Client: The target is a DUF6894 domain-containing protein from Rhizobiaceae: MPQRYFFHIRKHNHLQLDPEGVELPSHTAALEEAVEAARELLAVKVRNGEVVNGDQFEITDEKGQIIHVLPFRSVLRLKD

The starting design is an antibody Fv: VH: QVQLQQSGPELEKPGASVKISCKASGYDFTDYGMNWVKQSHGKSLEWIGLIHPGDGQTSYNQKFRGKATLTVDKSSSTAYMDLLSLTSEDSAVYFCARDDGDTDLGDYWGSGTPVTVSS VL: DIELTQSPAIMSASPGEKVTMTCSASSSVLFVHWYQQKSGTSPKRWIYDTSNLDSGVPGRFSGSGSGNSYSLTISSVEAEDDATYYCQQATYRPVTFGSGTKVEIK

In silico complex, binder last:
């Protein structure tokens, strides 16, 4: 069942709210969208020479229930 | 260095309440979340919930809503968990664990607080 | 809730043996973390994001997997590896842990 998901950004002691949300078909689709969005936001941070760690998505359903938490850094592909 | 110092063992009767503390040092308390985890009798770990000391927001495992309440005191850098209406099923070791917003739950753990509920 | 099933529940090994334990998720996850817990102590994060060793973790440990299936391998066990190992996922709420694999070194 499609529903509206809110992609809030946790920046340590501050929560940046997504006031609009996005209508998506499932919890899985919301997580996939969050992974893509985190990659895009990280690309901007890298381009600007900014610190890339510390931020994460807190994804909620319409009732405000947190269904996913995704650290931005977790979407990076790094090998040692 | 980062330390999480928990309050000592508790022995309680059924129906009582208990408040467990977790004092943080070695870092800025408001920059990291604090998770609470239950470990029943030598076995599984259960996530209870998370509190963000900076804004006081909480997230609970639904299983523990009404059982556990998470709070913080920023002036003393201490996180608290209240357990209500204790039963023998609440007998466990309870841990606080710092949430590193990059690698999730548990980069540093407290030593654990044993709670025993007598029958 | 995502259920993590660890196998085996208990294993014995002699020093120098290779051991492998598994963590099977009830639904596909993005990654898991692994914790080591010795008797009477707190868990310690051991491997994060499936394959990254935490600070101070010996190189004989490795992690791998994707989707529903993850593993932790010790290439040549040592006495200090006697512990219980837990896998954990945190992306899907609530956070869940596996039931653990106890490694006994003889």
């Amino acid at each position: 069942m499609p529903q509206r998901y809110f992609f809030h950004i946790r920046k340590h002691n501050h929560l940046q709210l997504d006031p609009e949300g996005v209508e998506l078909p499932s919890h899985t689709a919301a997580l996939e969208e969050a992974v893509e969005a985190a990659r895009e936001l990280l690309a901007v941070k890298v381009r600007n020479g900014e610190v890339v760690n510390g931020d994460q998505f807190e994804i909620t359903d319409e009732k405000g229930q947190i269904i996913h938490v995704l650290p931005f850094r977790s979407v990076l592909r790094l090998k040692d | 260095q980062v330390q999480l110092q928990q309050s000592g063992p508790e022995l309680e009767k059924p129906g009582a309440s208990v408040k467990i503390s977790c004092k943080a040092s070695g870092y800025d308390f408001t920059d990291y979340g604090m998770n609470w985890v239950k470990q029943s009798h030598g076995k599984s770990l259960e996530w209870i919930g998370l509190i963000h000391p900076g804004d006081g927001q909480t997230s609970y495992n639904q299983k523990f809503r009404g059982k556990a309440t998470l709070t913080v005191d920023k002036s003393s850098s201490t996180a608290y968990m209240d357990l209500l209406s204790l039963t023998s099923e609440d007998s466990a070791v309870y841990f606080c664990a710092r949430d590193d917003g990059d690698t999730d739950l548990g980069d540093y753990w407290g030593s654990g607080t044993p709670v025993t509920v007598s029958s | 809730d995502i259920e993590l099933t660890q196998s085996p529940a208990i294993m014995s090994a002699s020093p120098g043996e290779k051991v492998t334990m598994t963590c099977s998720a009830s639904s596909s996850v993005l990654f898991v973390h692994w914790y080591q817990q010795k008797s009477g102590t707190s868990p310690k994060r051991w491997i994060y994001d499936t394959s990254n060793l935490d600070s101070g973790v010996p190189g004989r440990f490795s992690g791998s997997g994707s989707g529903n299936s993850y593993s932790l391998t010790i290439s040549s066990v040592e006495a200090e590896d006697d512990a219980t190992y837990y896998c954990q996922q945190a992306t899907y709420r609530p956070v869940t842990f596996g039931s653990g694999t106890k490694v006994e070194i003889k």

How does it sit?

Consultant: Binder residues carry HC or LC for heavy or light chain, all others are the target's, and numbering is sequential along each chain. Every structure and change in binding here comes from computation, not experiment.

The HC side is mostly polar. HC His52, HC Asp55 and HC Gln57 surround Arg10, while HC Asp102 hydrogen-bonds to Asn53 and Gly54. LC Thr91 and LC Arg93 pair backbone to backbone with strand residues Val69 and Ile67, and LC Leu30 rests on helical Leu31.

Client: What does phenylalanine in place of HC Gln57, in CDR-H2, do?

Consultant: Predicted affinity falls. The ring reaches Ile66 but gives up glutamine's hydrogen bond to Arg10, and LC Thr91 loses its backbone bond to Val69. The greasy contact apparently cannot repay those losses.

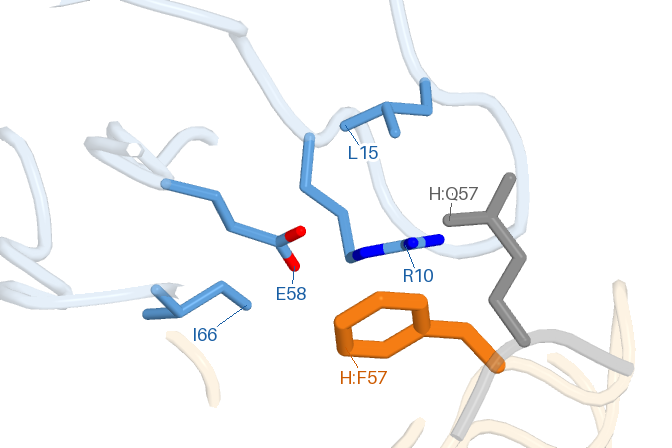
Phenylalanine (orange) in place of HC Gln57 (gray), with target Arg10, Glu58 and Ile66 (blue). These views use one predicted model apiece and draw its polar contacts as dashes; the text goes by what most predictions agree on, which may be fewer bonds.

Client: How about phenylalanine in place of LC Leu30, with lysine in place of LC Arg93?

Consultant: The pair comes out far behind in the prediction. The originals touch Leu31 and the stretch from Ile66 to Val69, but the variant has no reliable placement, so neither edit can be singled out.

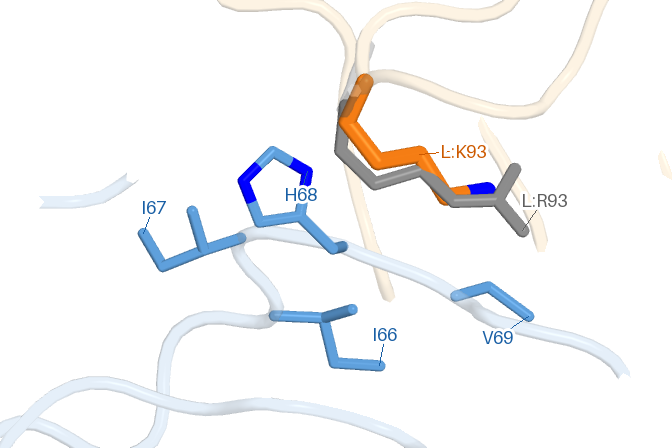
Lysine in place of LC Arg93, with target Ile66, Ile67, His68 and Val69.

Client: And methionine in place of HC Gly101, in CDR-H3?

Consultant: It outperforms the baseline in silico and becomes the new one. Glycine only grazes Asp55, Gln56 and Pro71. Methionine lies against Arg10, His12 and Gln56, and its backbone hydrogen-bonds to Gln56. A flexible, nonpolar chain probably fills spare room along these polar side chains.

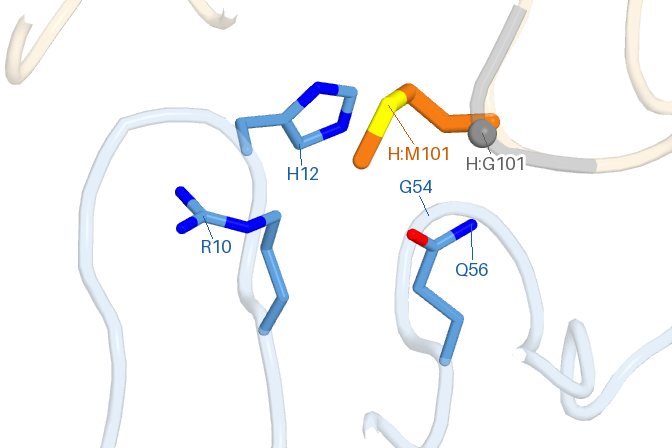
Methionine in place of HC Gly101, with target Arg10, His12, Gly54 and Gln56.

Client: What about tryptophan in place of both LC Leu30 and LC Thr91?

Consultant: Predicted affinity rises, and both join the baseline. Each original side chain leans on Leu31. LC Trp30 adds Val35, Leu70 and Val75, plus hydrogen bonds to Ser74. LC Trp91 spans Ala30, Leu31, Ala34, Ile59 and His68 through Leu70, hydrogen-bonding to His68 and keeping the Val69 backbone bond.

Broad rings that can donate a hydrogen bond seem suited to this largely hydrophobic surface between helix and strand, though the credit belongs to the pair.

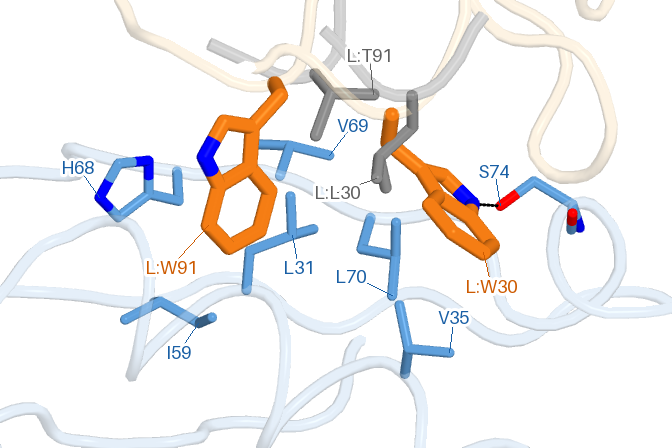
Tryptophan in place of LC Leu30 and LC Thr91, with target Leu31, Val35, Ile59, His68, Leu70 and Ser74.

Client: Then tyrosine in place of HC Asp102, in CDR-H3?

Consultant: It underperforms badly in silico. Aspartate hydrogen-bonds to Asn53 and the Gly54 backbone and lies against Arg73. With tyrosine the complex is too uncertain to read, but this loop may need a small, charged acceptor.

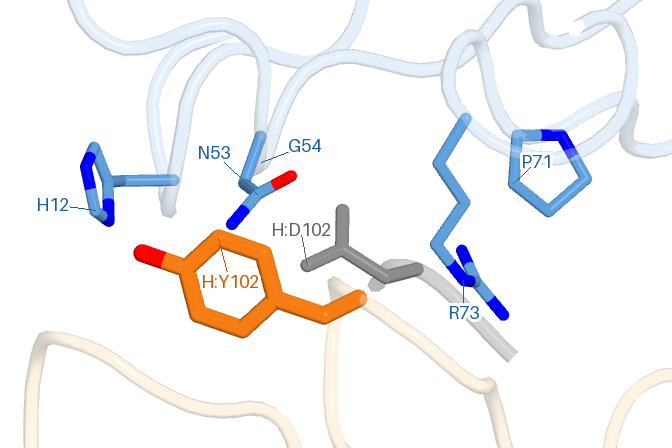
Tyrosine in place of HC Asp102, with target Asn53, Gly54 and Arg73.

Client: Suppose isoleucine goes in place of both LC Ala90 and LC Trp91?

Consultant: Predicted affinity falls steeply. LC Ile90 gains Pro71, but LC Ile91 retains only Leu31, Leu70 and the Val69 backbone bond. New salt bridges to Arg73 elsewhere do not rescue it. Losing the ring's reach and its His68 bonds is a plausible cause, although crowding at LC 90 could contribute.

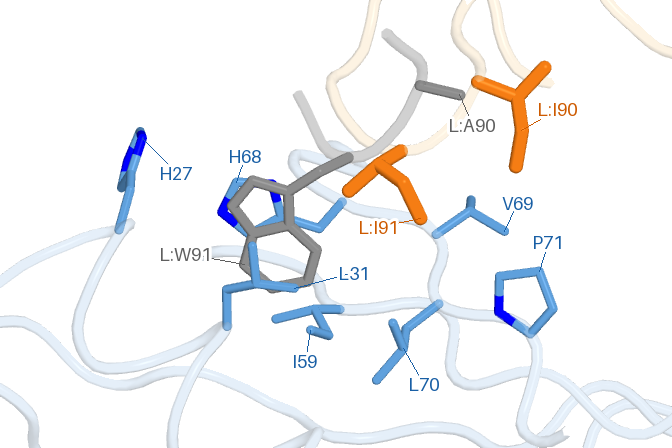
Isoleucine in place of LC Ala90 and LC Trp91, with target Leu31, Ile59, His68, Leu70 and Pro71.

Client: And isoleucine in place of LC Ser28, in CDR-L1?

Consultant: That step comes out far behind in the prediction. Serine has no lasting hold on the target, and the variant settles into no dependable arrangement. The contacts offer no explanation.

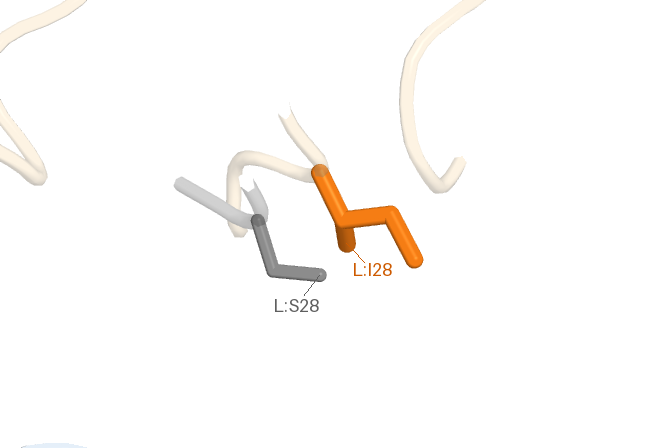
Isoleucine in place of LC Ser28, with no target residue near enough to show.

Client: What follows from tyrosine in place of LC Arg93, in CDR-L3?

Consultant: A large fall in predicted affinity. Tyrosine keeps the Ile67 backbone bond and touches Ile66 and Val69, but no longer packs against Ile67. Meanwhile LC Trp30 loses Leu31, Leu70 and its bond to the Ser74 backbone. The stiffer ring may shift the whole LC, a cost that new bonds to Asp80 do not offset.

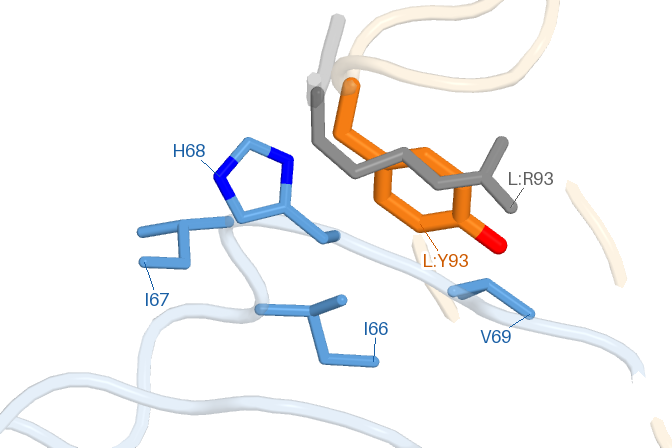
Tyrosine in place of LC Arg93, with target Ile66, Ile67 and Val69.

Client: How does arginine in place of HC His52, in CDR-H2, fare?

Consultant: It comes out ahead in the prediction and is carried forward. Like histidine, it packs against Arg10, and it adds a hydrogen bond to Gln56. Two positive charges now sit close together, but the new bond, perhaps helped by the negative charge of HC Asp55, seems to outweigh the repulsion.

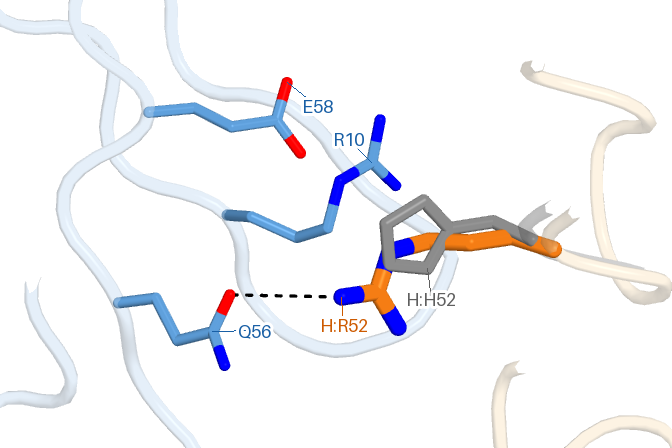
Arginine in place of HC His52, with target Arg10, Gln56 and Glu58.

Client: On this baseline, what about isoleucine in place of LC Ser28?

Consultant: Again it underperforms heavily in silico. Serine now brushes Leu31, whereas isoleucine makes no persistent contact. So small a loss hardly explains the result.

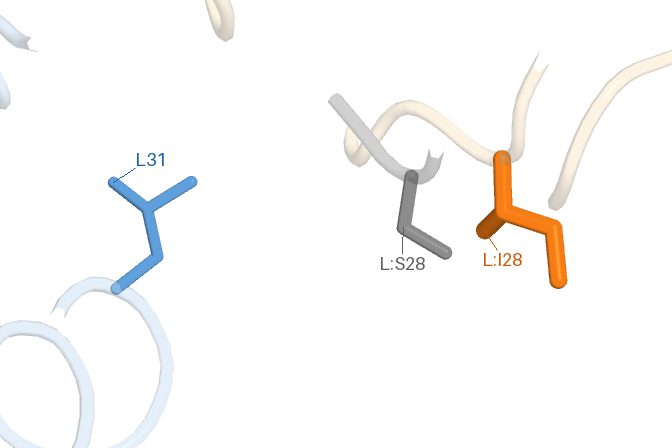
Isoleucine in place of LC Ser28, with target Leu31.

Client: And glutamate in place of LC Ala90, in CDR-L3?

Consultant: Predicted affinity falls sharply. Alanine just skims Val69, and glutamate leaves the docking unresolved. A longer, charged side chain may fit poorly beside this nonpolar stretch.

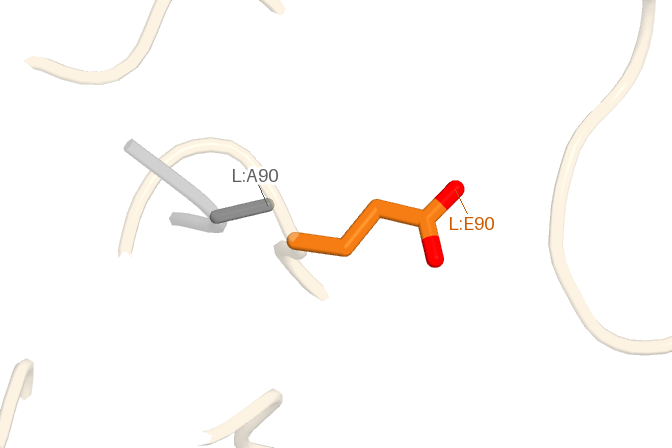
Glutamate in place of LC Ala90, with no target residue within drawing range.

Client: What about aspartate in place of HC Gly54, in CDR-H2?

Consultant: It comes out well behind in the prediction. Glycine makes only glancing contact with Asn13, and no trustworthy complex emerges with aspartate. The loop might need glycine's backbone freedom, but the contacts cannot tell us.

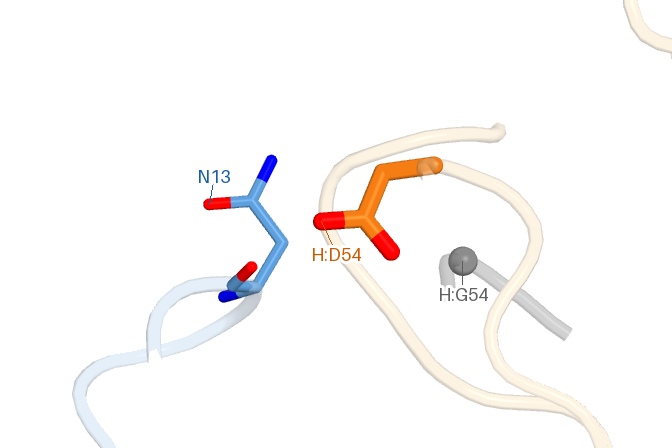
Aspartate in place of HC Gly54, with target Asn13.

Client: And glycine in place of HC Ser59?

Consultant: This underperforms by a wide margin in silico. Serine scarcely reaches Ile66, and the variant's position on the target is uncertain. Glycine could loosen the antibody's own structure, though that is conjecture.

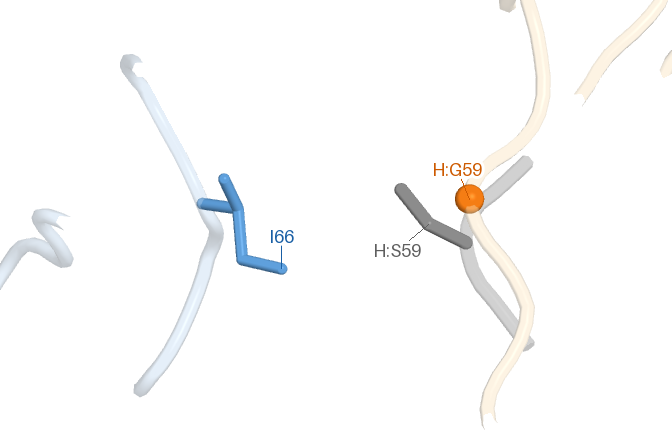
Glycine in place of HC Ser59, with target Ile66.

Client: What does aspartate in place of HC Gln57 do?

Consultant: Predicted affinity holds about level, so glutamine stays. In this baseline it hydrogen-bonds to both Arg10 and Glu58. Aspartate forms a salt bridge with Arg10 but brings its charge near that of Glu58, while HC Arg52 gains a bridge to Glu58. The gains and losses appear to cancel.

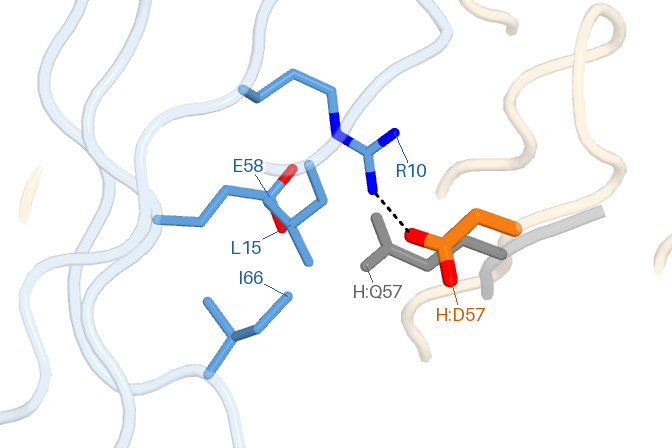
Aspartate in place of HC Gln57, with target Arg10 and Glu58.

Client: And glutamine in place of LC Ser28?

Consultant: It comes out far behind in the prediction. Serine's faint touch on Leu31 disappears and nothing steady replaces it. Since polar and nonpolar replacements both fare poorly, size or loop shape may matter, but the contacts leave this open.

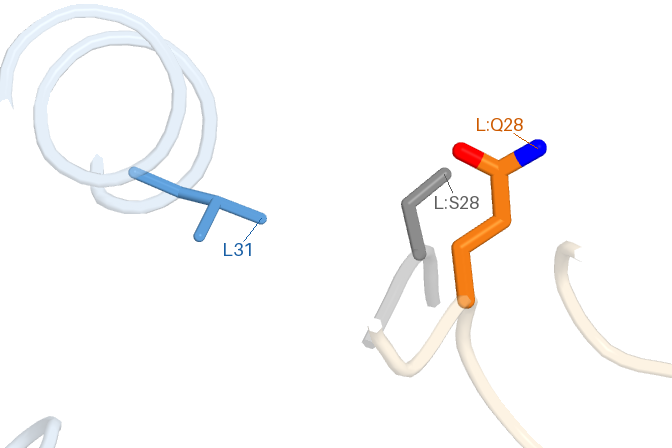
Glutamine in place of LC Ser28, with target Leu31.

Client: Which design is best overall?

Consultant: The one with HC Arg52, HC Met101, LC Trp30 and LC Trp91. It far outperforms the start in silico, and its interface is modelled with confidence: VH: QVQLQQSGPELEKPGASVKISCKASGYDFTDYGMNWVKQSHGKSLEWIGLIRPGDGQTSYNQKFRGKATLTVDKSSSTAYMDLLSLTSEDSAVYFCARDDMDTDLGDYWGSGTPVTVSS VL: DIELTQSPAIMSASPGEKVTMTCSASSSVWFVHWYQQKSGTSPKRWIYDTSNLDSGVPGRFSGSGSGNSYSLTISSVEAEDDATYYCQQAWYRPVTFGSGTKVEIK

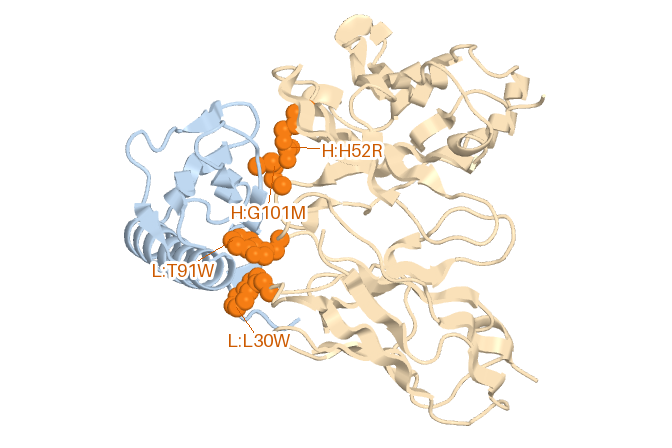
The whole final complex, target pale blue and binder pale orange, with side chains that differ from the start as orange spheres.

Client: So what does this target want from a binder?

Consultant: The predictions favor large aromatics over the hydrophobic surface around Leu31 and Leu70, supplied by the tryptophan pair at LC 30 and LC 91. They also favor keeping the backbone pairing with Ile67 and Val69, with arginine at LC 93.

Around Arg10 and Gln56, they favor methionine for packing at HC 101, arginine at HC 52, and a polar partner at HC 57, either glutamine or aspartate. HC Asp55 keeps its salt bridge to Arg10, and HC Asp102 holds the Asn53 loop.

They argue against aromatic rings at HC 57, HC 102 and LC 93, and for leaving LC Ser28, LC Ala90, HC Gly54 and HC Ser59 alone. These small residues hardly meet the target, yet every variant that alters them has much weaker predicted binding.